Target, methionine aminopeptidase 2 from Bacteroidota (possibly a single domain): MVDASKNILLSAISRIKGGIRINEIGHYIETEARKKGYLVIKNLGGHGLGKALHEEPFDLLNYKDPNDKRRFRKGTVVAIETFINTHSTLAIEQADGFTLLGNKGGFAVQHEHTLVVTDDKPIILTAVD

Starting binder, a 120-residue nanobody: QVQLQESGGGLVQAGGSLRLSCAASGSISSMNLTGWYRQAPGKQRELLASILRDGDTYYADSVKDRFTISRDNAKNTVYLQINSLKPEDTAVYYCNSLRYYGSRDRESYWGQGTQVTVSS

Folding the sequences together gives this model.
Amino acid sequence: MVDASKNILLSAISRIKGGIRINEIGHYIETEARKKGYLVIKNLGGHGLGKALHEEPFDLLNYKDPNDKRRFRKGTVVAIETFINTHSTLAIEQADGFTLLGNKGGFAVQHEHTLVVTDDKPIILTAVD
Amino acid sequence: QVQLQESGGGLVQAGGSLRLSCAASGSISSMNLTGWYRQAPGKQRELLASILRDGDTYYADSVKDRFTISRDNAKNTVYLQINSLKPEDTAVYYCNSLRYYGSRDRESYWGQGTQVTVSS
């Protein structure tokens, strides 16, 4: 499961370049997770970075939102995050306001990388697992 | 940025129905998750139903067959249809809308709540 999450993340990243639809990457992540018998958490996702910790593009989701027409832009910095789960598709915030639990339990793994979008292969800025 | 206003609550007899509305002043369609909660006096707030950005829905088991969440993007409003009401459904009903940044940070907006009172 951990290896699947890492491999899905790296493979999704390799498909990112300027002009690629954001929801195409989300679709790829969910499709690859399903092939391995996993689910994705649908209310979580990656985001842009730069002058602020969180900036556009927001909601780099792990599935295809058919209403999302946005494309990656060359020169932007983004965090791509995978949220793979065995039983749940929704993370529910607990009463403490911080803890997230899957709506149907199970095991979850999260991986992320920060990268610069280019016209070709992205520049990965992080080496953290 | 997003302000939420619930309406549609009130006093209703057991077995009755209400439609709750959550009108937003900002773009609700840009939020990852919008949901309905309720809180009875002395109890913790409980999630009843949620609608994802793509329109997929989630329901708590306790209300699954009686409650229906829906969204009208043109009116920037989320609804909760609550049917076959029981006295134990008496609570303040809250709307919440969320945007997440990874798993650690989010923007969270709550309405003021609307009272539902079910008499026997």

Numbering is sequential along each chain and follows no antibody scheme. The site combines target loops (K42 to L44, H47, H54, F58, D59, L61, Y63, L90) with strand residues I92, E93 and L100. The binder's CDR1 starts near target N43 and D59, its CDR2 pairs D54 and D56 with target K42, and its CDR3 spans target F58, H54, L44 and E93. All structures and binding outcomes here are computational estimates, and none has been measured.

## Step 1: R106->S

Binder R106, in CDR3, forms a salt bridge with target E93. R106->S leaves a weaker predicted binder. Serine hardly reaches E93, and the lost charge pair is the likely cost.

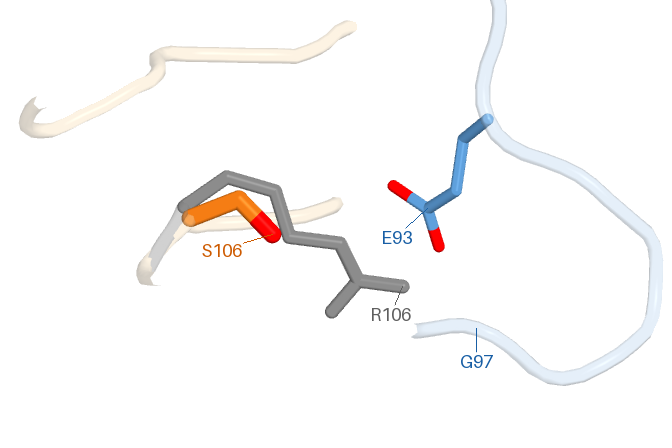
R106->S near target E93 and G97, with the old side chain gray, the new one orange and target residues blue. Only one of the repeated predictions is pictured each time, with dashes for its possible hydrogen bonds; the text follows the consensus of the predictions, so the two can differ.

## Step 2: Y101->G, D105->Y

In CDR3, Y101 lies against target H47, H54 and F58, while D105 hydrogen-bonds to H54. Predicted binding for this variant shows a loss relative to the running best. G101 offers only a backbone hydrogen bond to H54, and Y105 touches that histidine without bonding to it. Either the lost ring or the lost side-chain bond could be responsible.

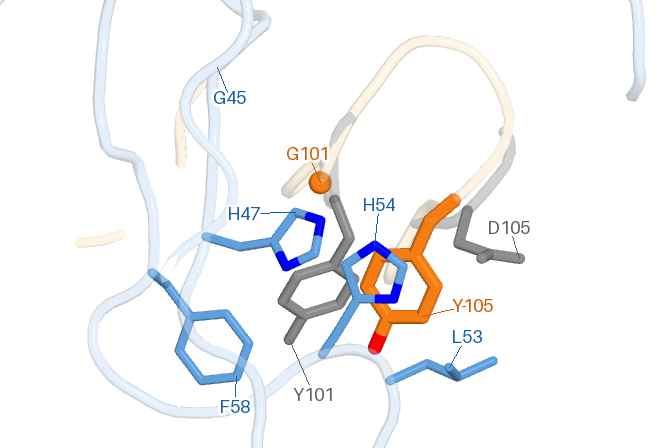
Y101->G and D105->Y near target H47, H54 and F58.

## Step 3: Y58->F, Y101->D

Binder Y58, in CDR2, rests on target L90, I92 and N103, and Y101 covers target H47, H54 and F58. Swap in Y58->F and Y101->D, and predicted binding ends up far weaker. The complex cannot be modelled reliably, so the new contacts are unknown. Aspartate may suit this aromatic patch near acidic target D59 poorly, but the missing hydroxyl at binder position 58 could also matter.

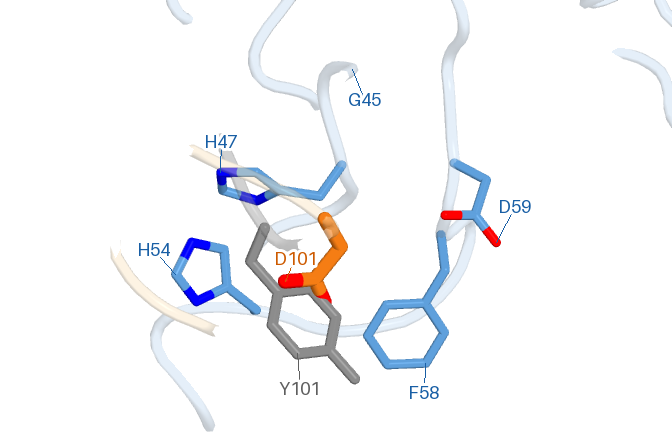
Y101->D near target H47, H54, F58 and D59.

## Step 4: M31->L, T34->M

Neither CDR1 residue keeps a consistent contact with the target. Set against the running best, M31->L with T34->M is predicted to outperform it. The new residues also stay off the target, but binder N32 trades target N43 and D59 for contact with L61 and hydrogen bonds to Y63 and the K42 backbone. The pair may act by reshaping the loop. Both mutations are carried forward.

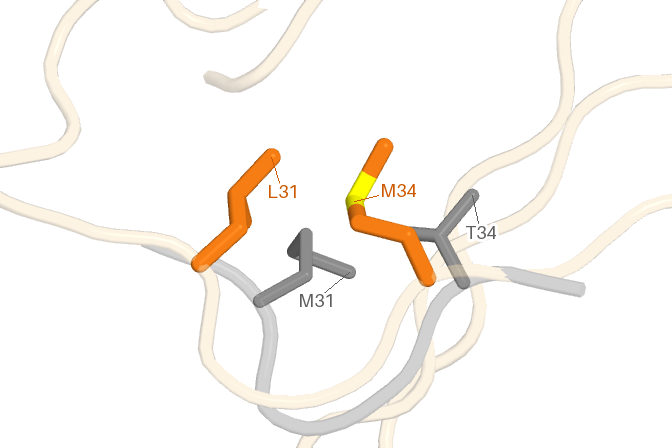
M31->L and T34->M, with no target residue close enough to draw.

## Step 5: L52->S, G102->W

L52, in CDR2, touches target K42, N43 and L90. G102, in CDR3, makes a backbone-to-backbone hydrogen bond with target G45. In a word, the prediction for this pair is neutral. S52 only grazes target L90, and W102 only grazes E81. New hydrogen bonds from binder S29 and S30 to target D59 and D65 may offset the losses. The running best stays.

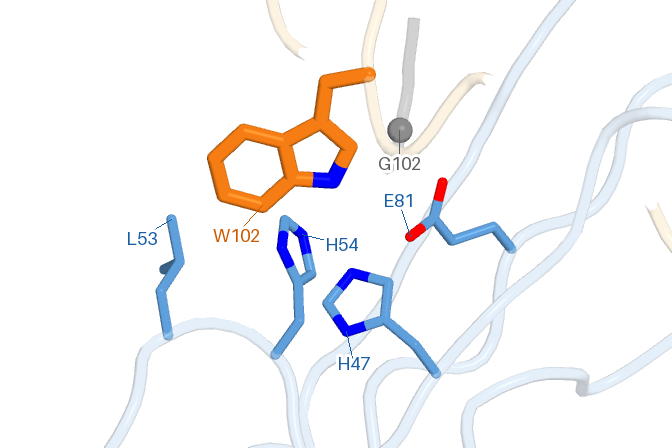
G102->W near target H47, H54 and E81, with the old binder laid onto the new pose.

## Step 6: L98->F, S103->D

In CDR3, L98 sits at the edge of target E93, and S103 touches target F83. Here L98->F with S103->D keeps predicted binding steady. F98 meets E93 more fully and D103 still touches F83, but binder R99 loses its salt bridge to target D59. These changes may cancel, and neither mutation is kept.

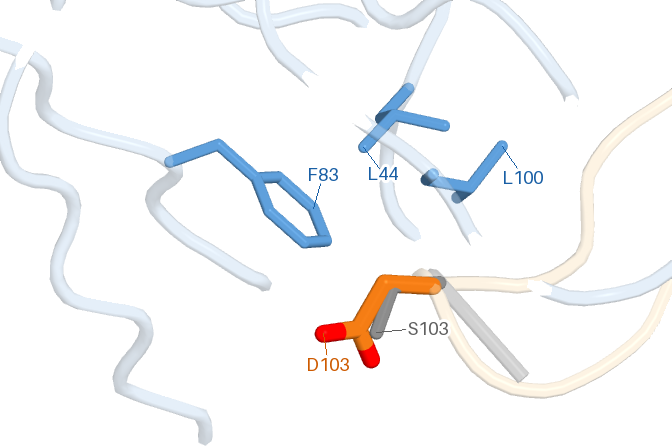
S103->D near target L44, F83 and L100.

## Step 7: Y100->L, Y101->A

Binder Y100, in CDR3, nestles against target L44 and L100 and hydrogen-bonds to E93. Y101 covers target H47, H54 and F58. Y100->L with Y101->A leaves a weaker predicted binder. The new leucine keeps the hydrophobic contacts but cannot bond to E93, and the alanine no longer reaches F58. Either loss could explain the drop.

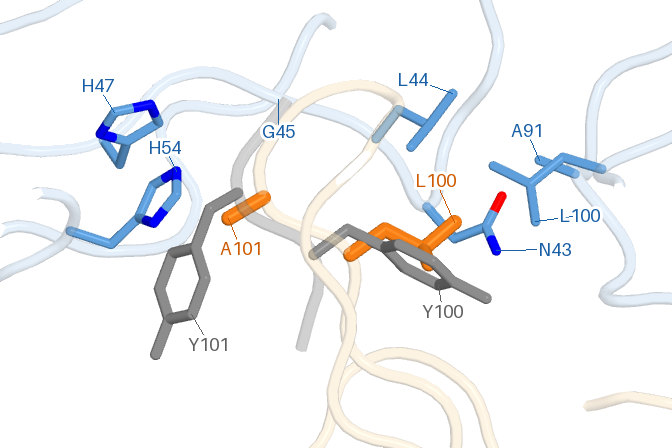
Y100->L and Y101->A near target L44, H47, H54 and L100.

## Step 8: G102->L, R106->G

Binder G102 bonds to the backbone of target G45, and R106 pairs with target E93. Predicted binding for this variant shows a large loss relative to the running best. L102 reaches target F83 and Q110, but the backbone bond and the salt bridge are both gone. Given step 1, losing the arginine probably contributes, and two new glycine-related changes in flexibility may also disturb CDR3.

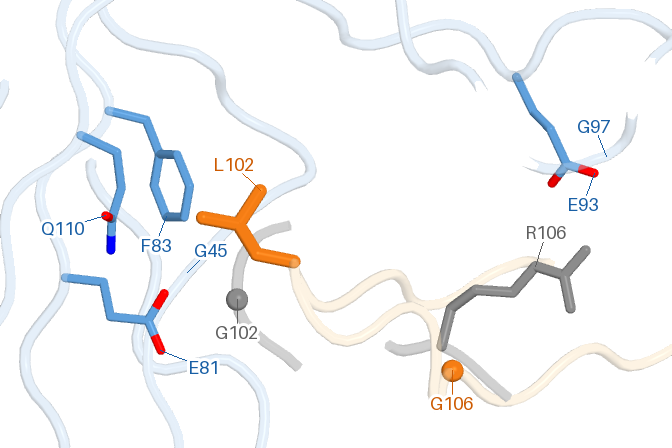
G102->L and R106->G near target G45, F83, E93 and Q110.

## Step 9: S103->Y

Binder S103 touches target F83. Swap in S103->Y, and the design is predicted to bind much like the running best. Tyrosine keeps F83 and adds target Q110, so there seems to be room for a ring, though the extra contact brings no clear benefit. The mutation is not kept.

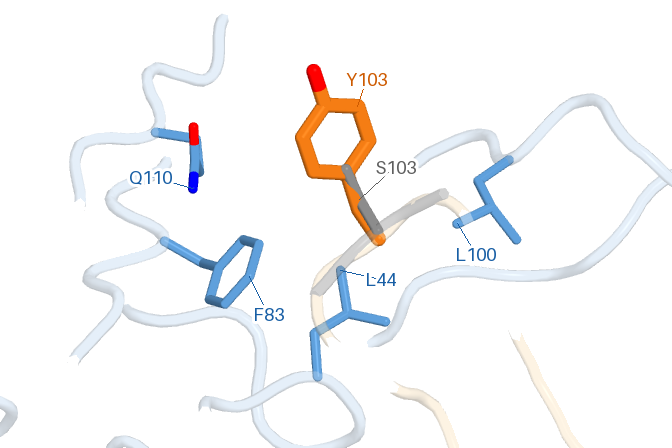
S103->Y near target F83, L100 and Q110.

## Step 10: R53->Y, S103->R

R53, in CDR2, forms a salt bridge with target D65 and touches N67, while S103 meets target F83. Set against the running best, R53->Y with S103->R is predicted to match it. Y53 only brushes N67, and R103 stays on F83. Binder I28 and S29 pick up target N67 and D59, perhaps making up for the lost bridge. Neither mutation is kept.

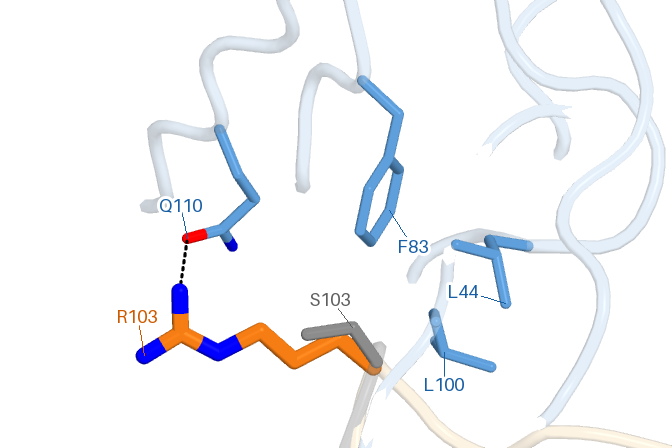
S103->R near target F83, L100 and Q110.

## Step 11: N32->H, Y100->A

N32, in CDR1, touches target L61 and hydrogen-bonds to Y63 and the K42 backbone. Binder Y100 contacts target L44, L100 and E93. In a word, the prediction is neutral. H32 has no lasting contact, and A100 only skims target N43 and L44. New bonds from binder S29 and S30 to target D59 and D65 may compensate, though the contacts do not fully explain the tie. The running best stays.

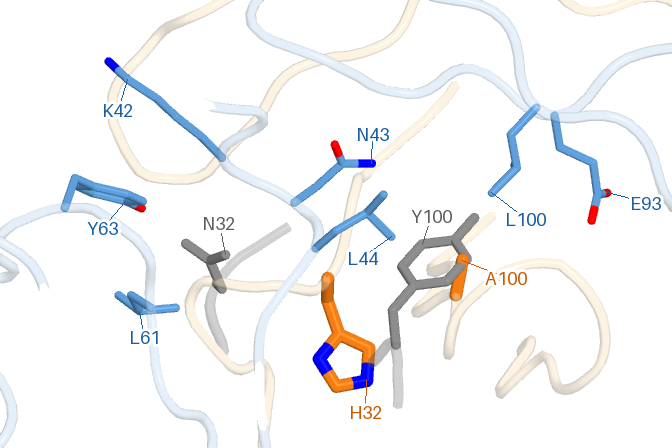
N32->H and Y100->A near target K42, L44, Y63, E93 and L100.

## Step 12: G102->S

Binder G102 makes its backbone hydrogen bond to target G45. Here G102->S lowers predicted binding. Serine loses that bond and finds no replacement. Glycine probably permits the close backbone approach, since every substitute tried gives it up, although step 5 suggests that other changes can cover the cost.

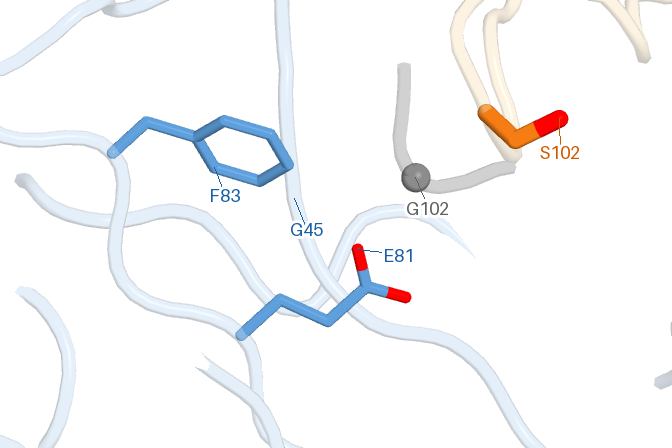
G102->S near target G45, E81 and F83.

## Step 13: S30->R

S30, in CDR1, makes only glancing contact with target D59 and D65. S30->R leaves a stronger predicted binder. Arginine forms salt bridges with target D65 and D68, lies along L61 and hydrogen-bonds to D59 through its backbone. A long, positive side chain plausibly suits this acidic loop, despite nearby target R70 and the loss of binder N32's contacts. The mutation is carried forward.

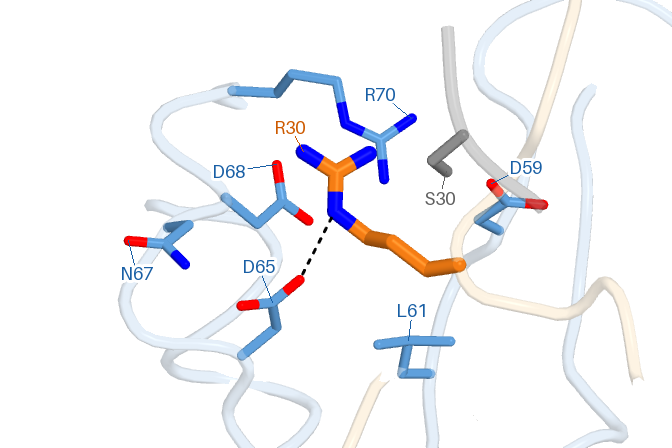
S30->R near target D59, L61, D65, D68 and R70, with the old binder laid onto the new pose.

## Step 14: S29->Y, Y100->K

S29, in CDR1, now hydrogen-bonds to target D59, and binder Y100 contacts target L44, L100 and E93. Predicted binding for this variant shows a large loss relative to the running best. K100 keeps both leucine contacts and forms a salt bridge with E93. Y29, however, leaves the target, and binder R30 loses several contacts. A disturbed CDR1 or a charge placed beside leucines could be the cause.

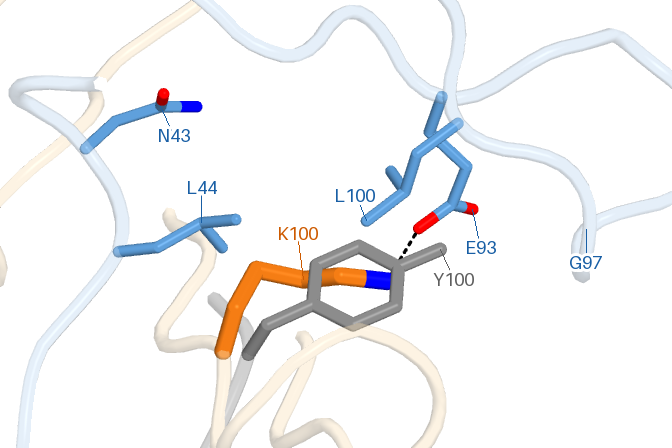
Y100->K near target L44, E93 and L100.

## Step 15: L98->I, R99->T

In CDR3, L98 touches target E93, while R99 lies against target F58 and forms a salt bridge with D59. Swap in L98->I and R99->T, and predicted binding ends up weaker. Both new residues make only marginal contact with those partners. Threonine lacks arginine's reach and charge, a likely cost, though the isoleucine may share the blame.

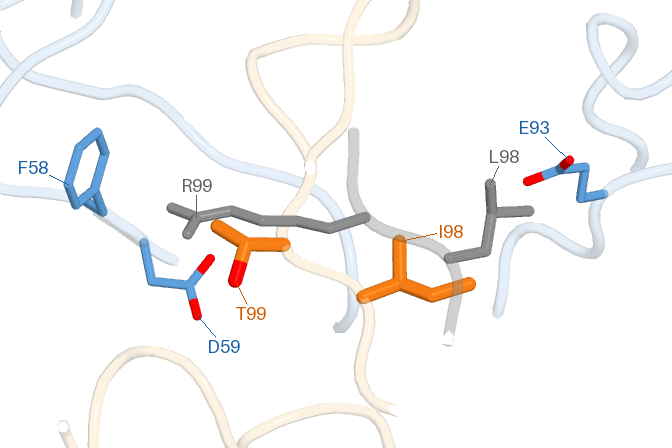
L98->I and R99->T near target F58, D59 and E93.

## Step 16: L52->F

Binder L52 touches target K42, N43 and L90. Set against the running best, L52->F is predicted to underperform it. Phenylalanine keeps all three and adds target Y63, while binder R30 loses contact with D65. The contacts give no clear explanation, though the bulkier ring may crowd this spot.

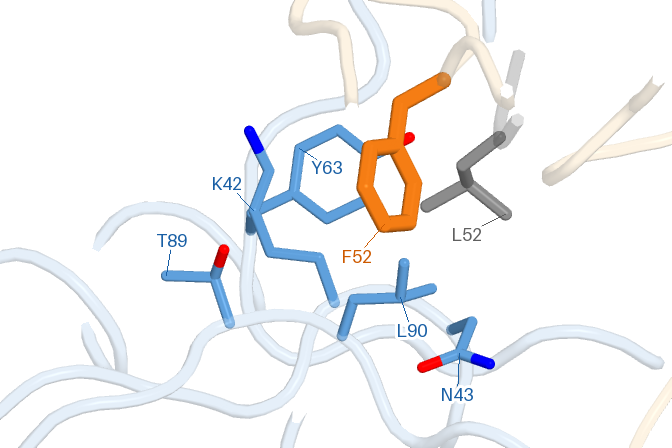
L52->F near target K42, N43, Y63 and L90.

## Step 17: Y101->R

Binder Y101 now rests against target H54 and F58. In a word, the prediction for Y101->R is neutral. Arginine only brushes target H47, and binder R99 and D105 lose some contact with target F58 and H54. These losses do not explain the tie, but the ring appears replaceable. The running best stays.

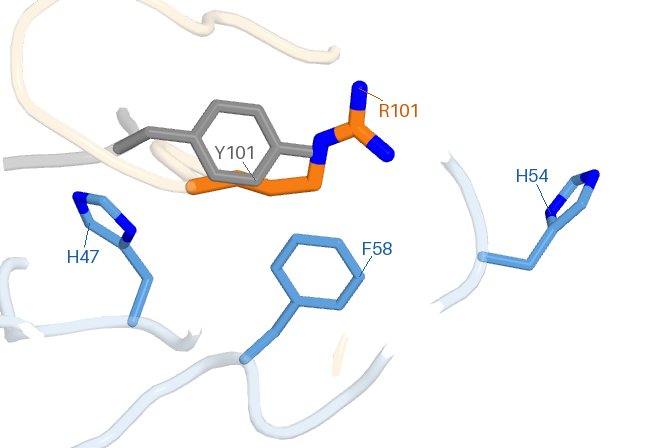
Y101->R near target H47, H54 and F58.

## Step 18: Y101->R, S103->Y

Binder Y101 lies against target H54 and F58, while S103 now only skirts target E81, F83 and L100. Here Y101->R with S103->Y raises predicted binding. R101 settles against F58, and the backbone of Y103 hydrogen-bonds to H54, although binder R30 loses contacts. Y101->R alone tied on this background, and S103->Y tied on an earlier one, so the gain probably depends on the combination or its context. Both are carried forward.

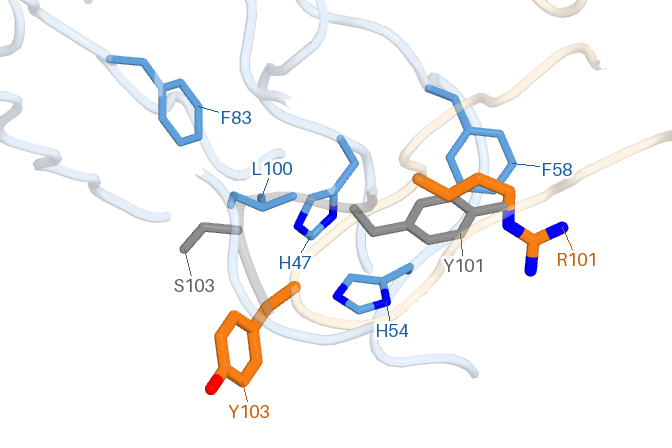
Y101->R and S103->Y near target H54, F58 and F83.

## The final design

The best design overall carries S30->R, M31->L, T34->M, Y101->R and S103->Y: QVQLQESGGGLVQAGGSLRLSCAASGSISRLNLMGWYRQAPGKQRELLASILRDGDTYYADSVKDRFTISRDNAKNTVYLQINSLKPEDTAVYYCNSLRYRGYRDRESYWGQGTQVTVSS

Its interface is modelled with confidence, and it is predicted to bind far better than the start.

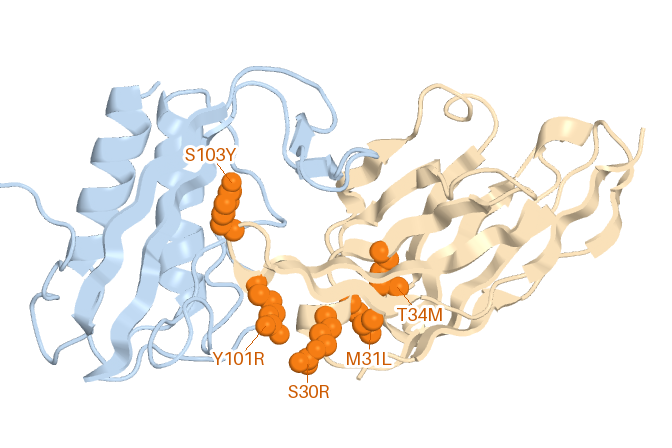
The final complex, with the target pale blue, the binder pale orange and side chains that differ from the start as orange spheres.

## What this target wants

The predictions favor positive side chains facing the target's acidic residues: binder R106 at E93 and, less cleanly isolated, R99 at D59 and F58. Arginine is also favored at binder position 30, although its contacts with the acidic loop do not persist in the final model.

In CDR3, they favor glycine at 102, R101 together with Y103 near target F58 and H54, and keeping Y100 against target L44, L100 and E93. In CDR1, L31 and M34 help as a pair, apparently indirectly. In CDR2, leucine fares better than phenylalanine at 52. Binder D54 and D56 at target K42, Y58 at I92, and D105 at H54 also carry the interface, though none was varied alone.

The predictions argue against shortening R106 or putting serine at 102. Glycine, alanine or aspartate at 101, lysine at 100 and tyrosine at 29 are suspect too, but each appeared only alongside another mutation.